Editing a nanobody against the bacterial endonuclease VapC

The starting design is a 123-residue nanobody that lays CDR2, CDR3 and part of its framework against a mostly helical face of VapC, a bacterial tRNA(fMet)-specific endonuclease. Every structure and outcome here is computed, and none rests on a binding measurement.

Target sequence: MVKKCLLDTNICIYFLKGQFDLDEKIETVGIENCFVSEITIAELKYSVEKSLQKEKNRFTLGKFQEKFTILPIFTALDILQ

Starting nanobody: QVQLQESGGGLVQPGGSLRLSCAASGDNFGSYAMGWYRQAPGHQRELVAVKMPGGIEYYTESVKGRFTISRDNARKMVYLQMNSLKPEDTAVYYCNAEEYGDDDPFDPEYTYWGQGTQVTVSS

Here is the predicted structure of the unmutated complex.
């Protein structure tokens, strides 16, 4: 049985920090089954623009965004059902 | 706490190559973002390359395609392979380790520096 997973902001932060072997766990679930909401991306972008190394952090967040399917607010609500 | 020691700097002609090494001591090496900064006289220290704990590699634009960062977690080593060197690359190069706080993946809570190694590119 395939599970769909919506990653919340905390899990995204742990992933960016390389903690808890999340890259391995997400690979086990299947990257195509893991989603990030547009709201979470906006929160992370706000943090990047407040950071000291904006260019590096924009790149890091960009690579993260490329890895996952980003859901609009309405689509994210449908999946949480 | 981590201590960092660079080696491999020197004088090289334009177009040449150097490989910088950084030996780290201390615990939790695998959890740090490991990187290289450089500082030329009269300039601020600038980020050259960083390898994040999750494996993402960032390079400042002026070195992209010429420099490669790598790390060996078993030996606690970080390397910077510098190819196609230009006079503009002349600087003191510093090894860097960054430890991030619980809720901030973008700004480090603690930063550790080596003593630096001089790279000079001149004809």
């Amino acid at each position: 049985m395939v599970k769909k997973c919506l990653l919340d902001t905390n899990i995204c932060i742990y992933f960016l920090k390389g903690q808890f072997d999340l890259d391995e766990k997400i690979e086990t679930v299947g990257i195509e089954n893991c989603f990030v909401s547009e709201i979470t991306i906006a929160e992370l972008k706000y943090s990047v623009e407040k950071s000291l190394q904006k260019e590096k952090n924009r790149f890091t967040l960009g690579k993260f965004q490329e890895k996952f399917t980003i859901l609009p607010i309405f689509t994210a609500l449908d999946i949480l059902q | 706490q981590v201590q960092l020691q660079e080696s491999g700097g020197g004088l090289v002609q334009p177009g040449g190559s150097l490989r910088l090494s950084c030996a780290a001591s201390g615990d939790n090496f695998g959890s740090y973002a490991m990187g290289w900064y450089r500082q030329a006289p009269g300039h601020q220290r600038e980020l050259v390359a960083v390898k994040m704990p999750g494996g993402i590699e960032y390079y400042t634009e002026s070195v992209k395609g010429r420099f490669t960062i790598s790390r060996d977690n078993a030996r606690k080593m970080v390397y910077l392979q510098m190819n196609s060197l230009k006079p503009e690359d002349t600087a003191v190069y510093y090894c860097n380790a960054e430890e991030y706080g619980d809720d901030d993946p973008f700004d480090p809570e603690y930063t550790y520096w080596g003593q630096g190694t001089q790279v000079t590119v001149s004809s």

Numbering is sequential along each chain, without an antibody scheme. Binder Leu47, Val50, Tyr58 and Tyr100 surround target Lys56, while binder Ile56 lies against target Phe59 and Lys63. CDR3 backbone groups hydrogen-bond to target Lys17, and binder Phe106 nestles among target Leu16, Ser47, Val48 and Asn57. Each design edits the best nanobody so far, called the reference, and is compared with it.

The first design combines p.Tyr58Asp in CDR2 with p.Glu98His in CDR3 and ranks far lower. In the reference, Tyr58 covers target Glu55, Lys56 and Phe59, while Glu98 only grazes the target. The model cannot place this design reliably. Swapping an aromatic ring for a carboxylate beside target Glu55 is a plausible cause, though neither edit is isolated.

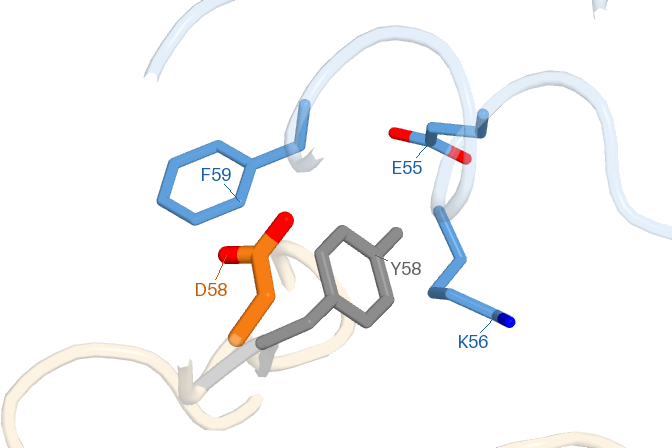
The p.Tyr58Asp edit laid onto the reference pose, with the old side chain gray, the new one orange, and target Glu55, Lys56 and Phe59 blue. Throughout, dashed lines are the polar contacts of just the one model drawn; the text goes by what most predictions agree on, which may be fewer bonds.

Pairing p.Glu57Leu in CDR2 with p.Gly101Tyr in CDR3 leaves the rank about the same. Position 57 still just brushes target Phe59, and position 101 keeps its backbone hydrogen bond to target Lys17, which needs no particular side chain. Binder Met52 gains contact with target Lys56, but the reference stays.

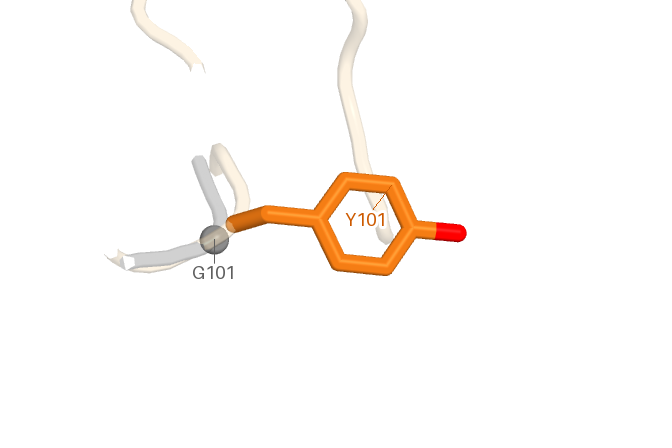
The p.Gly101Tyr edit, with no target residue near enough to draw.

With p.Tyr100Phe, p.Asp102Lys and p.Phe106Asn, all in CDR3, the design underperforms severely in silico. No dependable pose emerges, so only the old contacts offer clues. The edits remove the hydroxyl that bonds to target Lys56, put a positive charge near target Lys17, and take a large hydrophobic ring away from target Leu16 and Val48. Any of these could contribute.

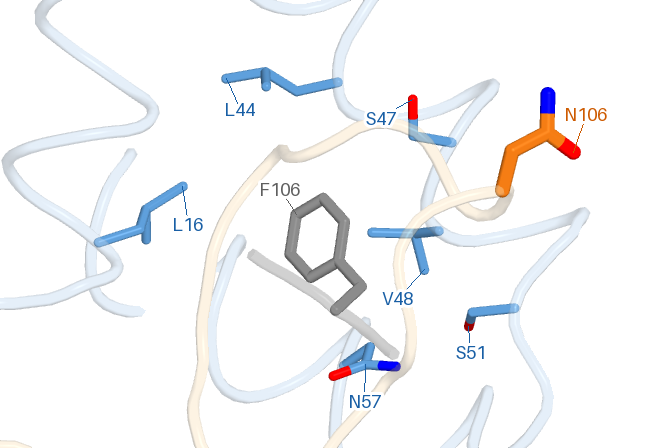
The p.Phe106Asn edit laid onto the reference pose, among target Leu16, Leu44, Ser47, Val48, Ser51 and Asn57.

The CDR2 edit p.Ile56Val ranks higher. Valine keeps isoleucine's contacts with target Phe59 and Lys63 and adds target Thr60, while binder Met52 comes against target Lys56. A side chain one carbon smaller, still branched and hydrophobic, may let the loop settle closer. This design becomes the reference.

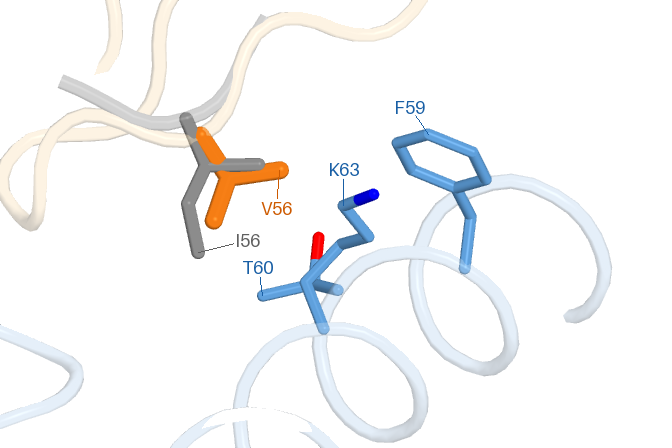
The p.Ile56Val edit beside target Phe59, Thr60 and Lys63.

In CDR1, p.Ser31Leu makes no real difference to the rank. Serine has no lasting target contact and leucine merely skims target Gln19, so the added hydrophobic surface probably has little to cover. Serine stays.

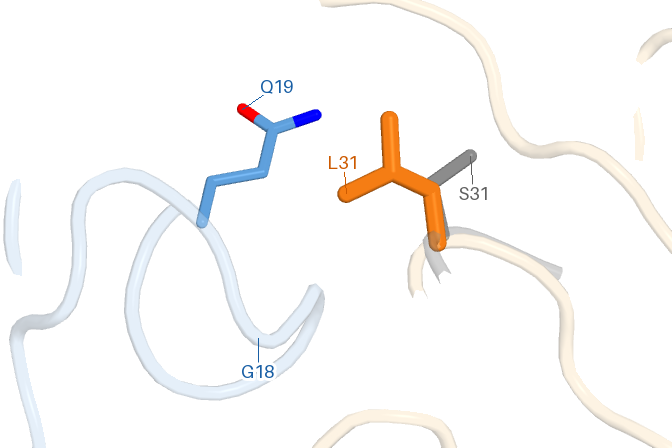
The p.Ser31Leu edit near target Gly18 and Gln19.

The CDR3 edit p.Asp107Met makes the design less likely to bind, by the model. Aspartate rests against target Ser51 and hydrogen-bonds to the backbone of target Leu52. Methionine trades both for nonpolar contact with that leucine, and binder Phe106 gains target Thr60, apparently too little in return.

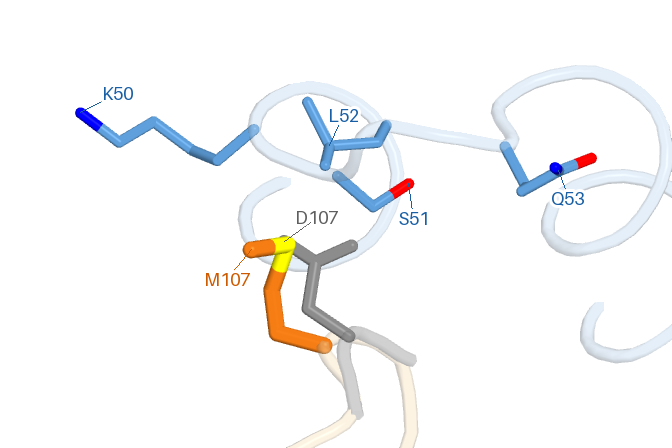
The p.Asp107Met edit beside target Lys50, Ser51, Leu52 and Gln53.

At the same position, p.Asp107Phe ranks lower too. The ring likewise leans on target Leu52 and gives up aspartate's contacts. Binder Phe106 again reaches target Thr60, and binder Asp102 switches from a backbone hydrogen bond to a salt bridge with target Lys17. Both results suggest that this target loop prefers a small polar partner, and Asp107 is kept.

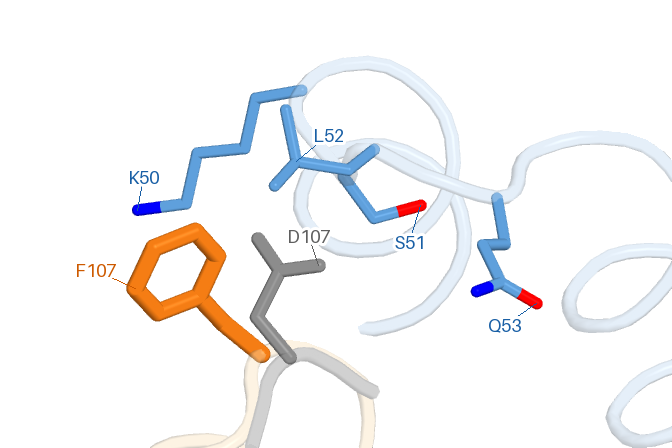
The p.Asp107Phe edit beside target Lys50, Ser51, Leu52 and Gln53.

A design with p.Gly54Ala in CDR2 and p.Glu98Gln and p.Asp103Asn in CDR3 outperforms the reference in silico. Where glycine hardly meets the target, alanine's methyl group sits against target Phe15 and Leu16. Binder Glu98, salt-bridged to target Lys56 in this reference, becomes a glutamine that hydrogen-bonds to target Gln53. Position 103 remains marginal near target Ile13, and binder Val56 loses target Thr60. The new hydrophobic contact is an appealing explanation, but the credit cannot be divided. All three edits carry forward.

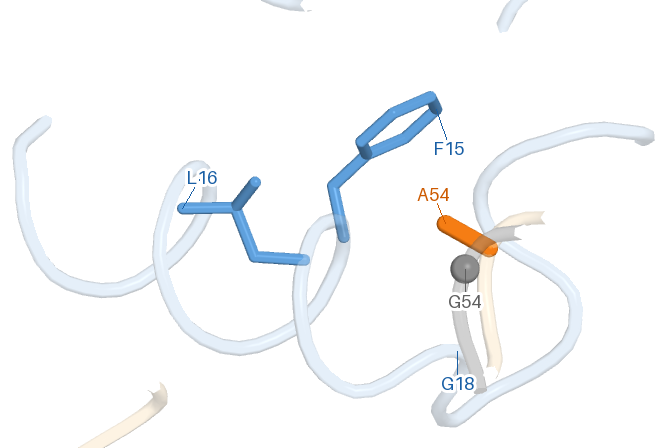
The p.Gly54Ala edit near target Phe15, Leu16 and Gly18.

Together, p.Asp102Glu and p.Asp107Asn rank about level with the reference and are not kept. Position 102 retains its backbone bond to target Lys17. Asn107 stays against target Ser51 without the hydrogen bond to target Leu52, and binder Val56 regains target Thr60. Size and polarity at 107 may therefore matter more than that particular bond.

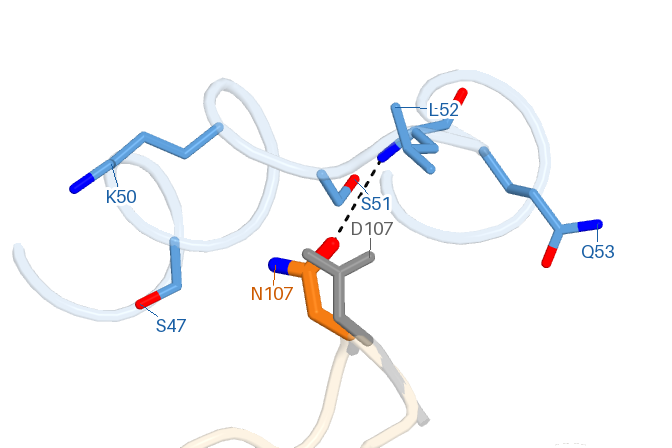
The p.Asp107Asn edit among target Ser47, Lys50, Ser51, Leu52 and Gln53.

Combining p.Met52Glu in CDR2 with p.Gly101Lys in CDR3 gives a design more likely to bind, by the model. Methionine lies against target Lys56 and Thr60, whereas glutamate forms a salt bridge with that lysine, perhaps filling the role Glu98 once had. Lys101 keeps the backbone bond to target Lys17, which gains another from binder Tyr100 and now meets binder Asp102 through a salt bridge instead of its backbone. Binder Phe106 gains target Thr60 but loses its backbone bond to target Asn57, and binder Asp107 leaves target Ser51. Better charge pairing is a reasonable reading, though neither edit is tested alone. Both enter the reference.

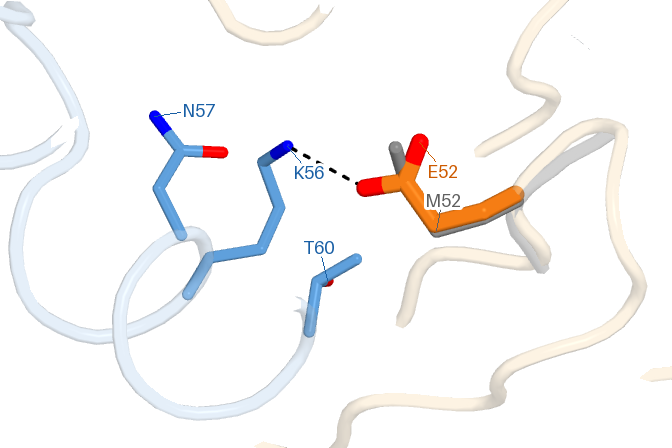
The p.Met52Glu edit beside target Lys56, Asn57 and Thr60.

The CDR2 pair p.Pro53Tyr and p.Val56Asp ranks far lower. Position 53 shifts from target Lys17 to Gly18. Asp56 keeps target Lys63 and forms a salt bridge with target Lys67, but abandons target Phe59. Binder Ala54 loses target Leu16, while binder Glu52 gains a hydrogen bond to target Thr60. The new polar contacts seem not to repay the lost hydrophobic ones.

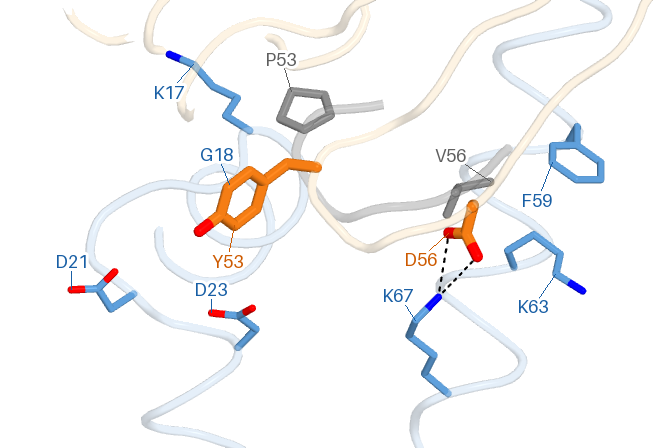
The p.Pro53Tyr and p.Val56Asp edits, with target residues including Lys17, Gly18, Phe59, Lys63 and Lys67.

On its own, p.Pro53Trp underperforms in silico. Proline touches target Lys17, while tryptophan spreads across target Phe15, Leu16, Thr60, Lys63, Phe64 and Lys67, so a broader footprint is no guarantee of improvement. Binder Ala54 again loses target Leu16, suggesting that added bulk, or the loss of proline's rigidity, disturbs the loop.

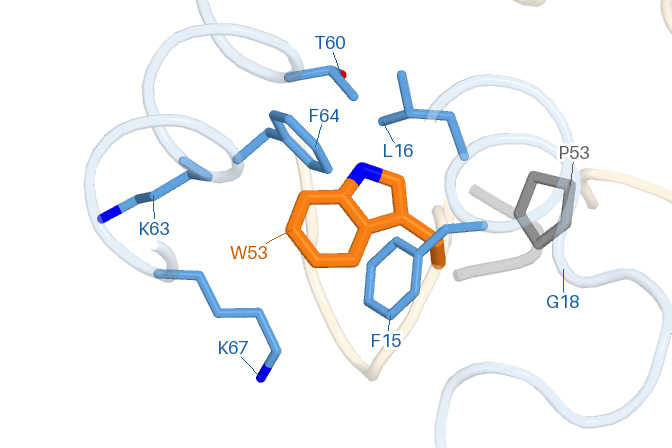
The p.Pro53Trp edit, with target residues including Phe15, Leu16, Thr60, Lys63, Phe64 and Lys67.

A design carrying p.Glu52Pro, p.Pro53Phe and p.Pro105Ile is much less likely to bind, by the model. Pro52 makes no stable contact, forfeiting the salt bridge to target Lys56. Phe53 still meets target Lys17, and in CDR3 Ile105 keeps target Leu16 while exchanging target Ile13 for Lys17. Binder Ala54 loses target Leu16, and binder Tyr100 lets go of target Lys17. New backbone hydrogen bonds from binder Asp102, Asp104 and Phe106 evidently do not compensate, and no single edit can be blamed.

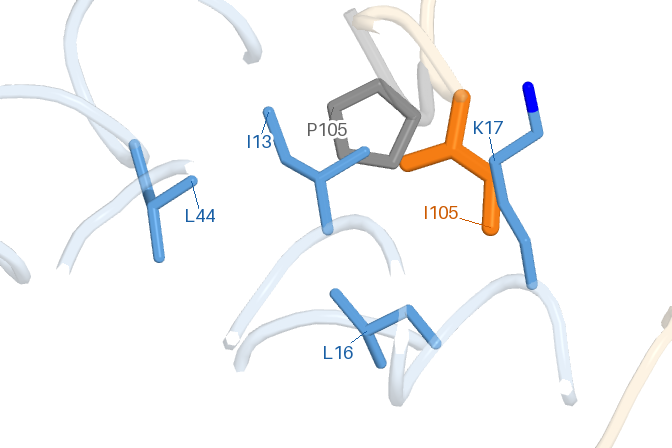
The p.Pro105Ile edit near target Ile13, Leu16, Lys17 and Leu44.

With p.Tyr58Trp, p.Asp102Glu and p.Asn103Ser, the rank is essentially unchanged. Tryptophan covers target Glu55, Lys56 and Phe59 as tyrosine does, consistent with a preference for an aromatic ring here. Glu102 holds target Lys17 by a backbone bond in place of the salt bridge, and Ser103 stays peripheral. Binder Glu52 gains a hydrogen bond to target Thr60, while binder Tyr100 loses its backbone bond to target Lys17. The reference stands.

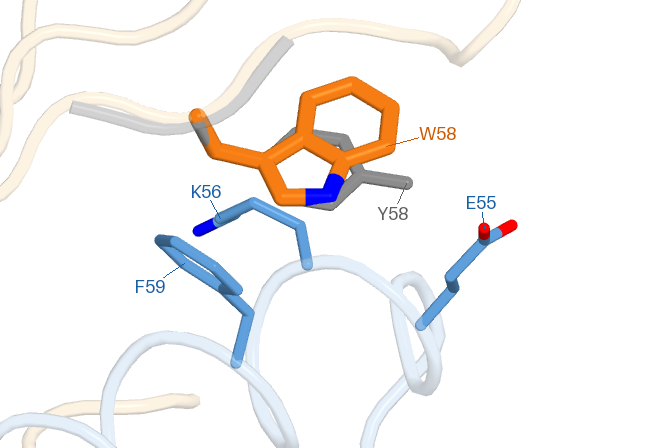
The p.Tyr58Trp edit beside target Glu55, Lys56 and Phe59.

Back in CDR1, p.Ser31His ranks about even with the reference and is set aside. A glancing contact with target Lys17 gives way to an equally faint one with target Gln19, as expected at the rim of an interface.

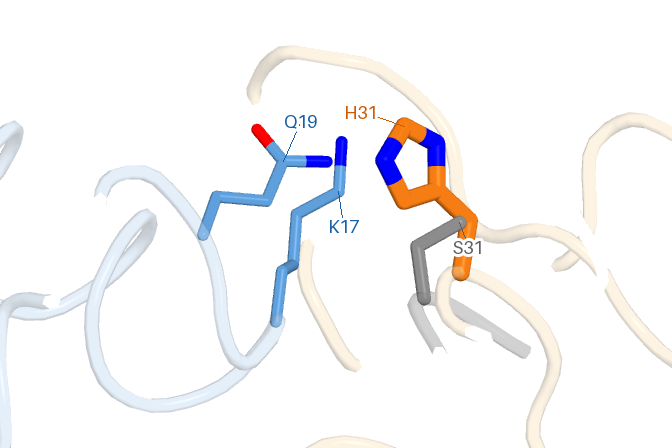
The p.Ser31His edit near target Lys17 and Gln19.

The CDR3 edit p.Tyr100Glu ranks lower. Glutamate preserves the backbone bond to target Lys17, but loses tyrosine's packing against that residue and its hydrogen bond to target Lys56, even as binder Glu52 engages target Thr60. An acid might seem ideal between lysines, yet the ring's surface and reach appear to matter more.

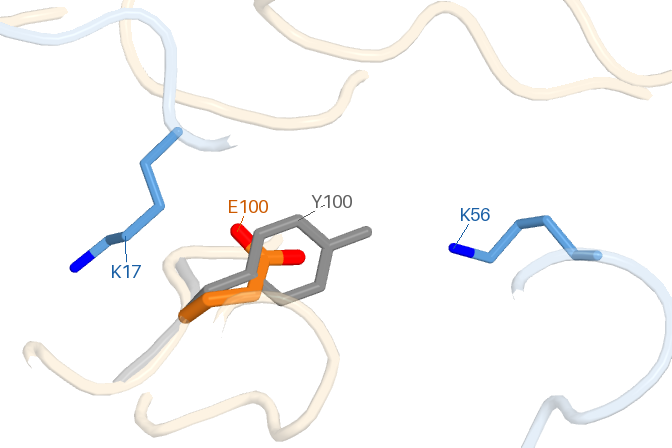
The p.Tyr100Glu edit with target Lys17 and Lys56.

The pair p.Lys101Tyr and p.Asp102Ile underperforms the reference in silico. Both new residues make backbone bonds to target Lys17, but that lysine loses its salt bridge and its bond from the binder Tyr100 backbone. Binder Phe106 trades target Thr60 for its earlier bond to target Asn57, and binder Asp107 returns to target Ser51 and Leu52. Since tyrosine at 101 is tolerated in an earlier design, the missing acid at 102 is the likelier cause, though this is not isolated.

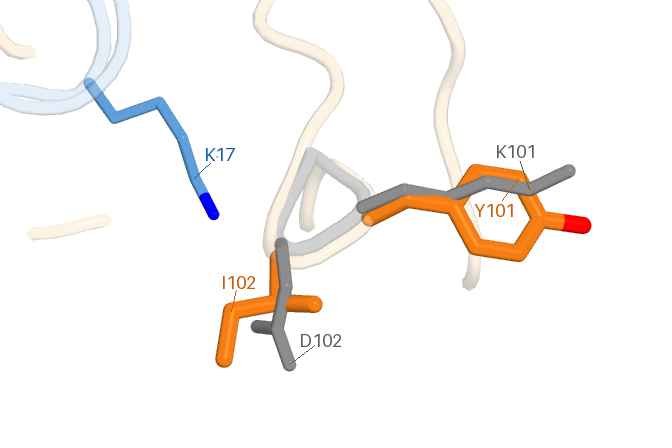
The p.Asp102Ile and p.Lys101Tyr edits beside target Lys17.

The best design overall carries p.Met52Glu, p.Gly54Ala, p.Ile56Val, p.Glu98Gln, p.Gly101Lys and p.Asp103Asn. It ranks far higher than the start, and its interface is confidently predicted.

Final nanobody: QVQLQESGGGLVQPGGSLRLSCAASGDNFGSYAMGWYRQAPGHQRELVAVKEPAGVEYYTESVKGRFTISRDNARKMVYLQMNSLKPEDTAVYYCNAQEYKDNDPFDPEYTYWGQGTQVTVSS

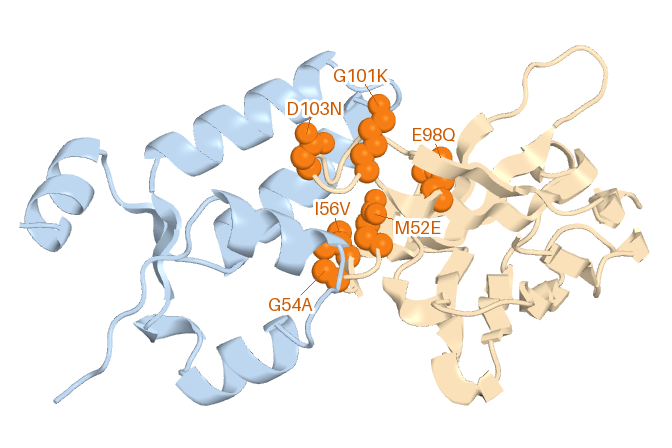
The whole final complex, with the target pale blue, the binder pale orange, and side chains that differ from the start as orange spheres.

For this target, the predictions favor a binder that engages target Lys17 and Lys56 while covering the hydrophobic surface nearby. Target Lys56 is best served by an acid at binder position 52, surrounded by Leu47, Val50, an aromatic at 58 and Tyr100. Target Lys17 takes backbone hydrogen bonds from binder positions 100 and 101, along with the Tyr100 ring and, apparently, an acid at 102. Hydrophobic coverage comes from compact binder side chains at Pro53, Ala54 and Val56, plus Pro105 and the Phe106 ring, while framework Tyr37 hydrogen-bonds to target Gln53. Several of these preferences rest on combined edits, and the framework contacts go untested.

Binder positions 31, 101 and 103 look tolerant. The predictions disfavor large aromatics at 53, bulky hydrophobes at 107, and designs that replace the side chains at 56, 58, 100 or 106 with acids or small polar groups, even when a new salt bridge results.